The target is a Fido domain-containing protein from Microlunatus.

Target sequence: MTLRDPGLLAGALARPATWAFGTEVYPGLHTKAAALCDAINHSHPLIDGNKRLSWVLTVLFYRRNGHDLATTPDDGEKFVLSVAAGHRELADIASWLEKHSHELPA

Starting minibinder sequence: SKEEEIEEIEELLEVFEDAFEDLSEQFTELVEKVSDRIKNRDSENYPEYIEEAIRRIKMFGKRFEELEEVIESLREELEELQ

This is the structural model for those sequences.
């Protein structure tokens, strides 16, 4: 398997902001998660497996920030497909993620 | 000579491009394993696994950046010689 856009992937993975809640460009936890999910699905950094990558990174982002993304793998996949097809605006992505996530106990 | 320099750079470029491809394969395997583990989140070690997975993914990102910088530098040097 060969990376389609290695610069985009390297940037996304290496930046601390990718893994941390921030308020600069994408205020709020769910908006930041939506931006991450959207970026992977629109940039297609892998030749294959971008939907799986997008979902994994979104789940890990939430867990690092004290949240759990509570949906079935099938529903998560269907959601990512809709994002990849260009059928969702950023606000819609954020709303879906918020609805399907919850804060973990301390 | 200039021709010898070009050949040396081309050989190095091939080595680093092969290393980049190998790293990409390892990353894909990690993503698959993490994806499978997320489906089975009831295990006792799930939180520890997640933190390790994040650490490893970030390390892959740094390694991709390092290799990309070397490859780009070699390509620029080769372009200047030609």
């Amino acid at each position: 398997m060969t990376l389609r856009d290695p610069g985009l992937l390297a940037g996304a993975l290496a930046r601390p902001a990718t893994w941390a809640f921030g308020t600069e460009v994408y205020p709020g936890l769910h908006t930041k998660a939506a931006a991450l999910c959207d970026a992977i699905n629109h940039s297609h950094p892998l030749i294959d497996g971008n939907k799986r990558l997008s979902w994994v990174l979104t789940v890990l982002f939430y867990r690092r920030n004290g949240h759990d993304l509570a949906t079935t793998p099938d529903d998560g996949e269907k959601f990512v497909l809709s994002v990849a097809a260009g059928h969702r605006e950023l606000a819609d992505i954020a709303s879906w993620l918020e609805k399907h996530s919850h804060e973990l106990p301390a | 000579s200039k021709e010898e320099e070009i050949e040396e750079i081309e050989e190095l470029l091939e080595v680093f491009e092969d290393a980049f491809e190998d790293l990409s394969e390892q990353f894909t395997e990690l993503v698959e394993k993490v994806s499978d583990r997320i489906k089975n989140r009831d295990s006792e070690n799930y939180p520890e696994y997640i933190e390790e997975a994040i650490r490893r993914i970030k390390m892959f990102g740094k390694r991709f950046e390092e290799l990309e910088e070397v490859i780009e530098s070699l390509r620029e040097e080769l372009e200047e010689l030609q």

Every structure and every effect on binding described here is a computational prediction, not a measurement.

The first round tries E68Y in the binder's second helix, where Glu68 hydrogen-bonds to the backbone of target Gly7. The replacement makes predicted binding essentially no different, so the starting design remains the parent sequence, the best so far and the basis for the next round. Tyr68 lies against target Pro6 and Gly7, and binder Val31 picks up target Met1. The new packing may simply offset the lost hydrogen bond.

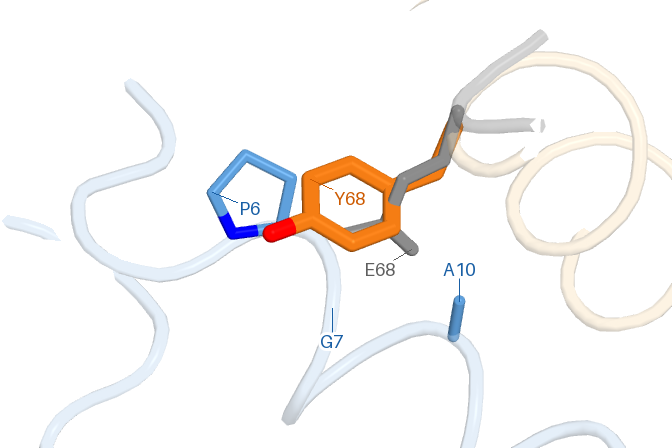
E68Y, with the old side chain in gray, the new one in orange, and target Pro6, Gly7 and Ala10 in blue. These views use one predicted model apiece and draw its polar contacts as dashes; some don't hold up in repeat predictions, and the text doesn't count them.

E68H exchanges the same glutamate, with its bond to target Gly7, for histidine. When it is introduced into the parent sequence, predicted binding declines, and it is dropped. The binder cannot be placed reliably, so I can only suggest that the smaller, more polar ring compensates less well than tyrosine.

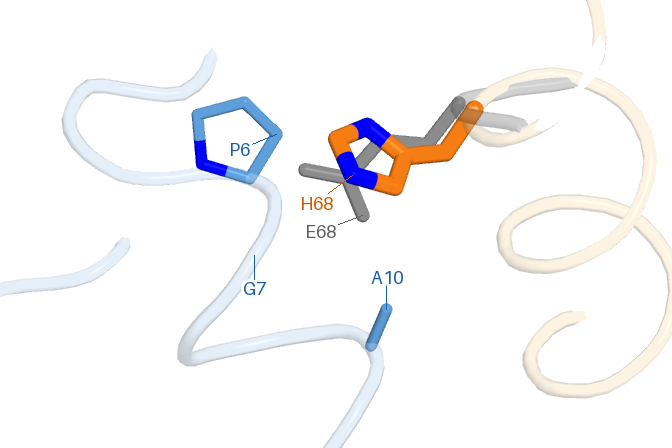
E68H, laid onto the earlier design's pose, near target Pro6, Gly7 and Ala10.

Next comes E32I/E51Y/E68M. Binder Glu32 forms a salt bridge with target Arg52, Glu51 grazes target Arg64, and Glu68 bonds to target Gly7. The predicted effect on binding, judged against the parent sequence, is a reduction, and the set is discarded. No dependable pose emerges. Losing the salt bridge and hydrogen bond could matter, but the three replacements cannot be separated.

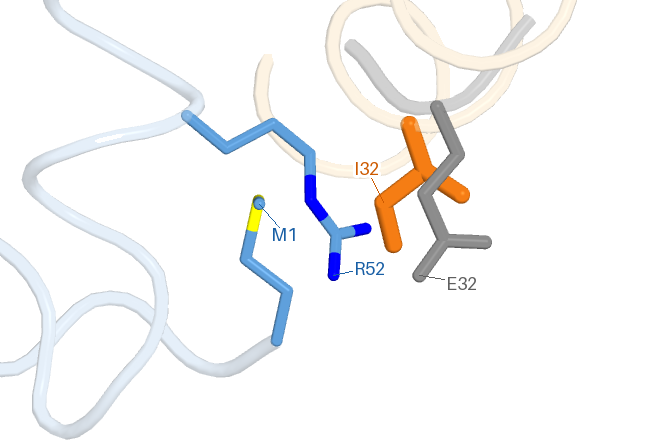
E32I with target Met1 and Arg52.

In the first helix, binder Glu21 only brushes target Met1 and Thr2. Consider E21D, which tends to worsen modelled binding and is not kept. The pose becomes uncertain. Aspartate keeps the charge but may be too short to reach the target's N-terminus, though such faint contacts explain little.

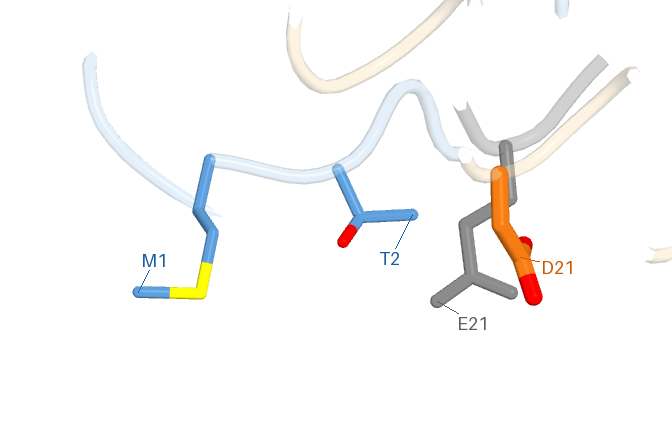
E21D with target Met1 and Thr2.

S35N enlarges a binder serine that rests against target Arg52. The computed call for binding is a loss, so serine stays. Without a trustworthy pose, I cannot say what the amide disturbs.

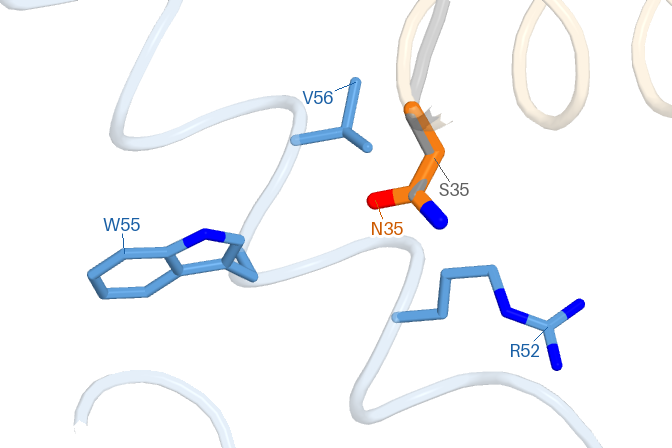
S35N with target Arg52, Trp55 and Val56.

T28N/E32R/K58D alters both helices. Binder Thr28 touches target Met1, Glu32 pairs with target Arg52, and Lys58 lies on target Trp19, near the like charge of target Arg64. The binder with these replacements is a stronger predicted hit and becomes the parent sequence.

Asp58 now hydrogen-bonds to target Trp19 and forms a salt bridge with target Arg64. Asn28 only skims target Thr2 and Leu46, while Arg32 lies against target Arg52 despite their shared charge. Binder Val31 gains target Val56, and Tyr46 loses target Arg63. Turning repulsion into attraction at position 58 is a plausible contribution, but no variant isolates it.

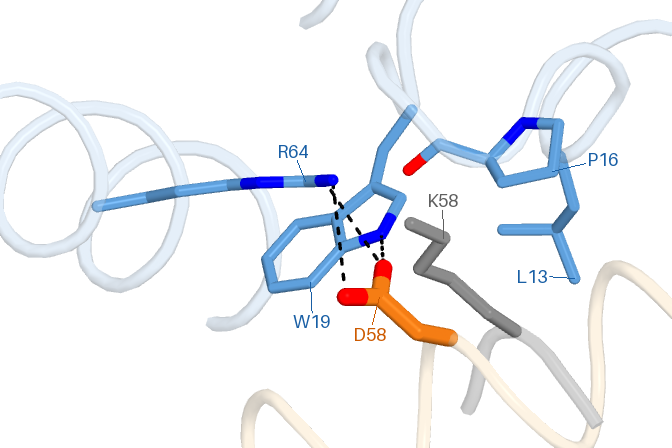
K58D with target Leu13, Pro16, Trp19 and Arg64.

K39Y puts a ring where binder Lys39 just reaches target Pro73. It makes predicted binding weaker and is set aside. Tyr39 does contact target Trp55 and Pro73, with a hydrogen bond to the tryptophan, and binder Tyr46 regains target Arg63. However, binder Val34 and Ile38 lose target Leu60 and Val56, respectively, and binder Arg41 approaches the positive target Arg63. Accommodating the ring may shift the helix at the expense of existing packing.

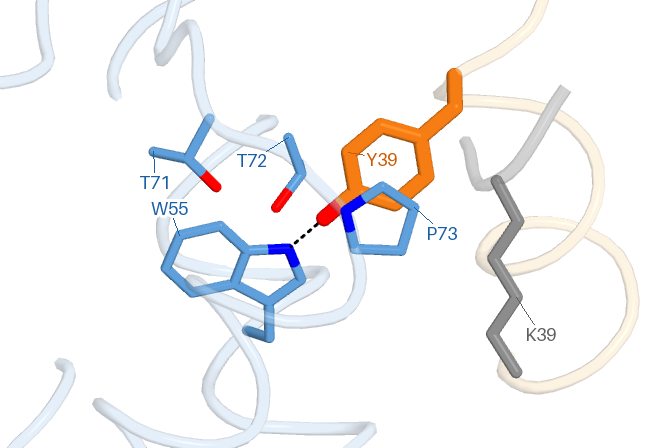
K39Y with target Trp55, Thr71, Thr72 and Pro73.

G61A adds a methyl group where binder Gly61 hardly meets target Leu13. When it enters the parent sequence, predicted binding holds steady, and glycine is retained. Ala61 does sit against that leucine, but the added surface is presumably too small to matter.

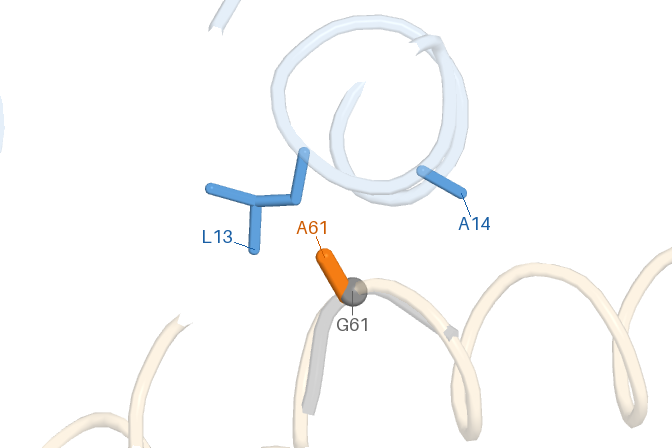
G61A with target Leu13 and Ala14.

The next round is S24Y/N28S/I54L. Binder Ser24 touches target Leu3, Asn28 skims target Thr2 and Leu46, and Ile54 nestles among target Trp19, Leu60, Arg63 and Arg64. The effect on modelled binding is a large reduction, and the parent sequence stands.

Tyr24 reaches target Leu3, Leu9 and Leu46, Ser28 has no lasting partner, and Leu54 keeps only target Leu60 and Arg64. Target Trp19 also loses its packing with binder Ile57 and its hydrogen bond to binder Asp58, while binder Val34 leaves target Leu60. Loosening around the tryptophan may contribute, though no single replacement can be blamed.

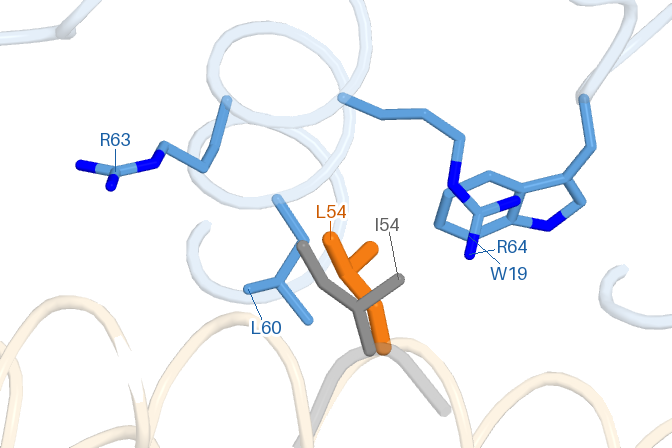
I54L with target Trp19, Leu60, Arg63 and Arg64.

Binder Phe27 sits among target Leu9, Leu13 and Leu53. Consider F27A, which is expected to worsen binding greatly and is rejected. No convincing pose remains. A methyl group probably leaves a cavity where the ring filled this leucine cluster.

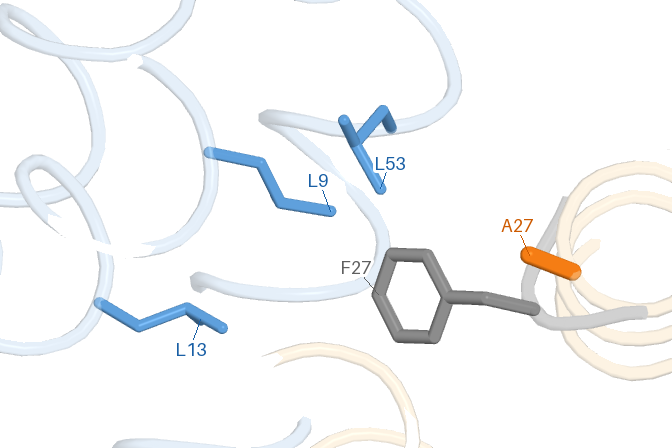
F27A with target Leu9, Leu13 and Leu53.

I38V trims one carbon from binder Ile38, which contacts target Val56 and Val59. The predicted call is a large loss of binding, so isoleucine stays. The complex is no longer well defined, suggesting that even this conservative change leaves the side chain too short for the two valines.

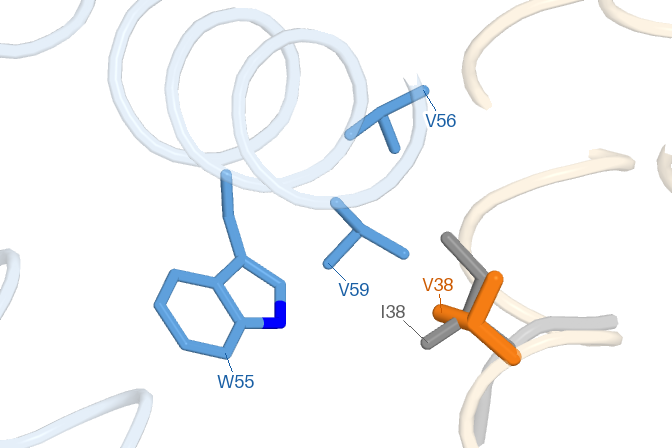
I38V with target Trp55, Val56 and Val59.

I50L moves the branch point of binder Ile50, which lies against target Leu60 and Arg63. This binder is a stronger predicted hit than the parent sequence and takes its place. Leu50 has the same partners, and binder Val34 loses target Leu60, so the contacts do not explain the gain. Leucine's greater helix propensity or a subtly better fit might.

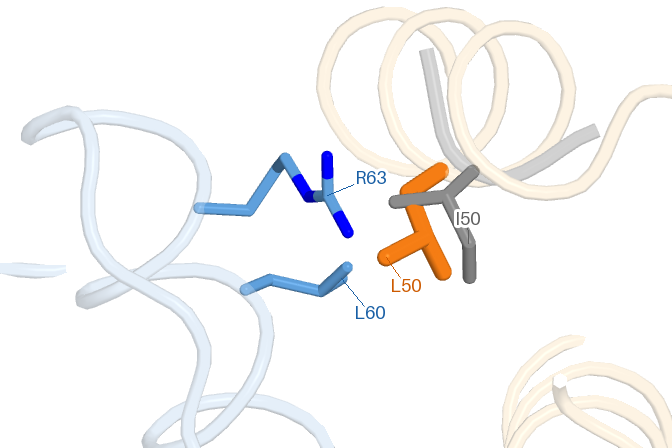
I50L with target Leu60 and Arg63.

E68Y now returns in a background where binder Glu68 has no persistent target contact. It makes predicted binding stronger and is carried forward. Tyr68 again covers target Pro6 and Gly7, whose ring and exposed backbone suit an aromatic face. In the first round that packing cost a hydrogen bond; here there is none to give up, which may explain the different result.

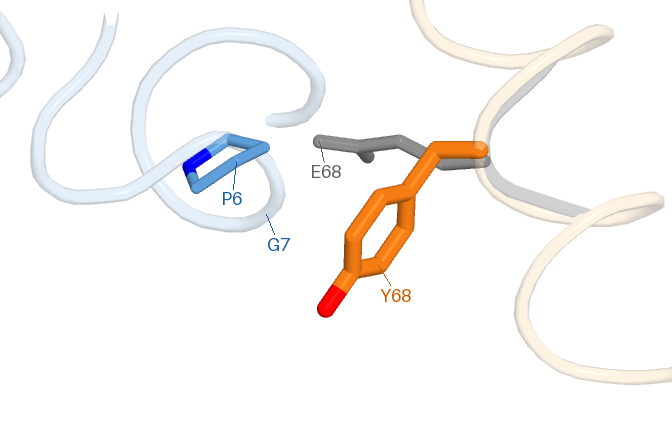
E68Y with target Pro6 and Gly7, the old binder laid onto the new pose.

A53P places proline in the second helix, where binder Ala53 touches target Leu60. When it is introduced, predicted binding declines sharply, and alanine is kept. The binder's placement is unresolved. Proline lacks the backbone amide hydrogen that a helix needs and probably distorts this stretch of the binding face.

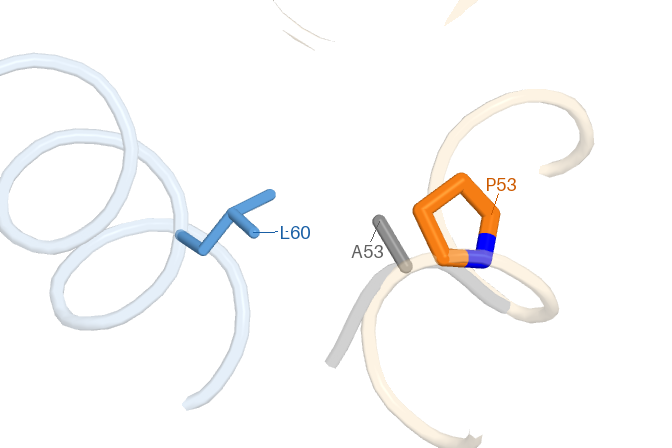
A53P with target Leu60.

R41W changes the loop between the helices, where binder Arg41 forms a salt bridge with target Asp68 and leans on target Ala70. Its computed effect on binding is a large reduction, and it goes no further. There is no reliable pose to inspect, but tryptophan cannot supply the charge pair that likely anchors this loop.

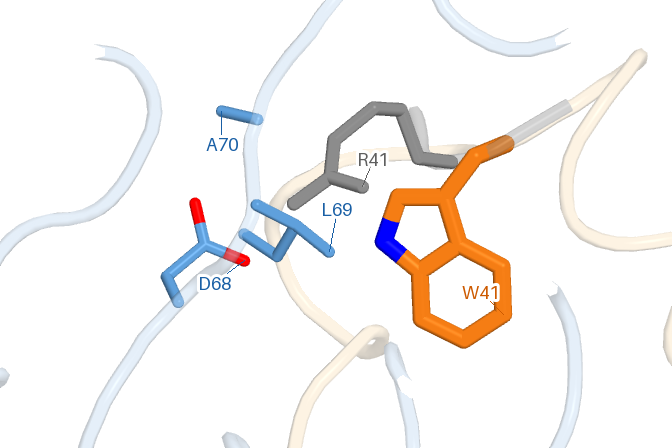
R41W, laid onto the earlier design's pose, with target Asp68, Leu69 and Ala70.

Binder Val31 fits against target Arg52, Leu53 and Val56. Consider V31Y, which is predicted to worsen binding severely and is discarded. The binder finds no settled position, probably because a site snug around valine has no room for a phenol ring.

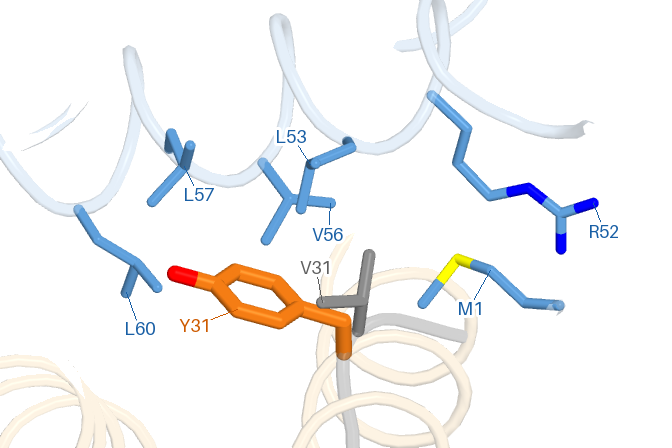
V31Y with target Met1, Arg52, Leu53, Val56, Leu57 and Leu60.

E25D/S35N/P47G involves binder Glu25, which grazes target Thr2, Ser35, which rests on target Arg52, and Pro47, which brushes target Arg63. The call for predicted binding is no change, and the parent sequence stands.

Asp25 hydrogen-bonds to target Thr2 while binder Glu21 loses a bond to it, Asn35 contacts target Arg52 and Val56, and Gly47 remains marginal. Binder Ile54, Ile57 and Asp58 recover contacts with target Trp19 that the parent sequence lacks by now. Gains and losses may cancel. S35N alone was unfavorable earlier, so its companions or the newer background may compensate for it.

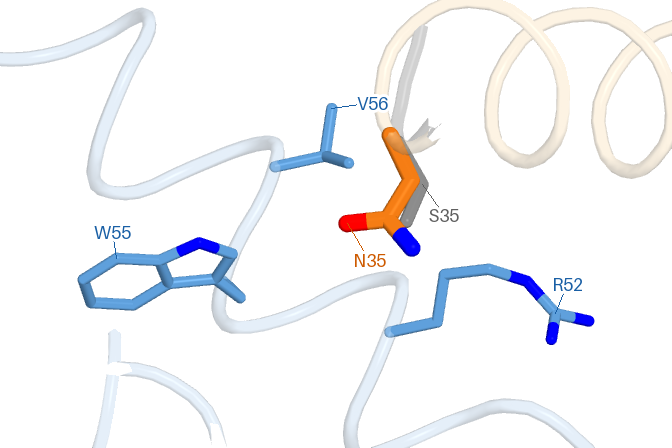
S35N beside target Arg52, Trp55 and Val56.

S24Y is now tried alone, at a binder serine that touches target Thr2 and Leu3. The resulting binder is a weaker predicted hit and is not kept. Tyr24 reaches target Leu3 and Leu46, but target Thr2 loses its hydrogen bonds to binder Glu21 and its packing with binder Asn28. The ring seems to displace the target's N-terminus, and its bulk may also have contributed to the earlier S24Y/N28S/I54L result.

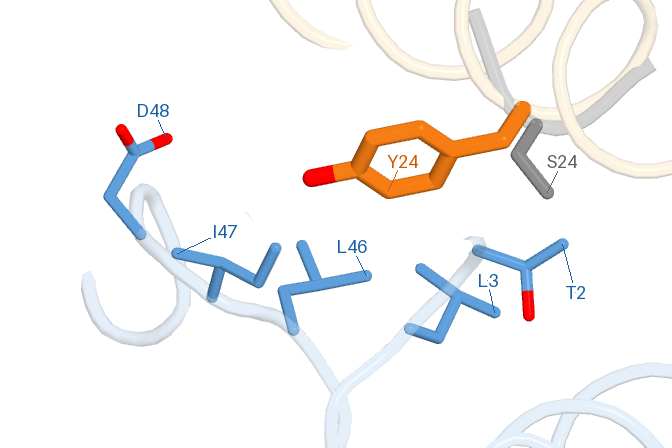
S24Y with target Thr2, Leu3, Leu46, Ile47 and Asp48.

K39V shortens binder Lys39, which by now rests on target Pro73. It makes predicted binding about the same, so lysine stays. Val39 scarcely reaches the proline and binder Arg32 loses its packing with target Arg52, while binder Ile54 and Ile57 gain target Trp19 and Asp58 gains target Pro16. These shifts apparently balance.

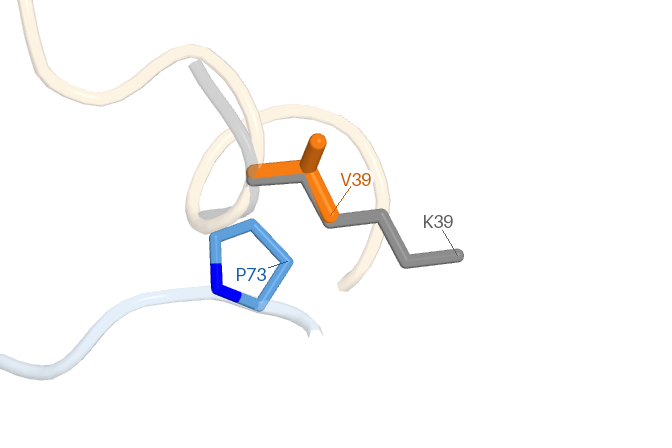
K39V with target Pro73.

The best design overall carries T28N/E32R/I50L/K58D/E68Y. It is predicted to bind far better than the starting design, with a confidently modelled interface.

Final sequence: SKEEEIEEIEELLEVFEDAFEDLSEQFNELVRKVSDRIKNRDSENYPEYLEEAIRRIDMFGKRFEELYEVIESLREELEELQ

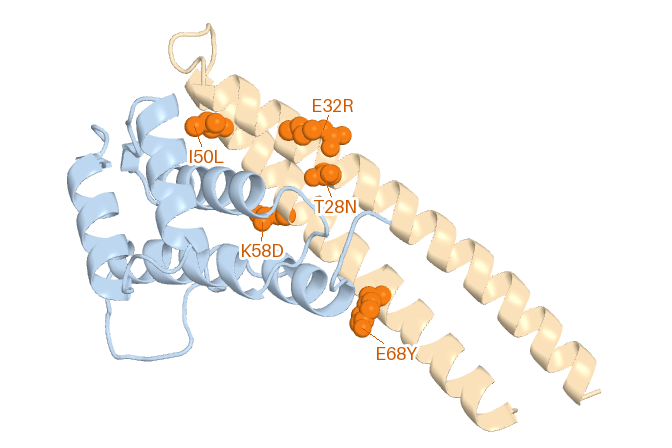
The final complex, with the target in pale blue, the binder in pale orange, and side chains that differ from the start as orange spheres.

The predictions favor a closely fitted hydrophobic face against this target. On the binder's first helix, that means a large ring at 27 for target Leu9, Leu13 and Leu53, a compact valine at 31, and the full length of isoleucine at 38 for target Val56 and Val59. On the second helix, Leu50, Ala53 and Ile54 gather around target Leu60. Binder Phe20 and Phe64, never varied, add packing near the target's N-terminus, and in the improved background Tyr68 is favored against target Pro6 and Gly7.

Around that face, the predictions favor binder Arg41 opposite target Asp68, and Glu21 with a small residue at 24 beside target Thr2. Binder Glu51 and Asp58 complement target Arg63 and Arg64, although neither position was tested alone. They disfavor shrinking binder positions 27 or 38, putting tyrosine at 24, 31 or 39, trading Arg41 for tryptophan, and interrupting the second helix with proline at 53. Added bulk appears to help only where it has room and displaces no useful contact.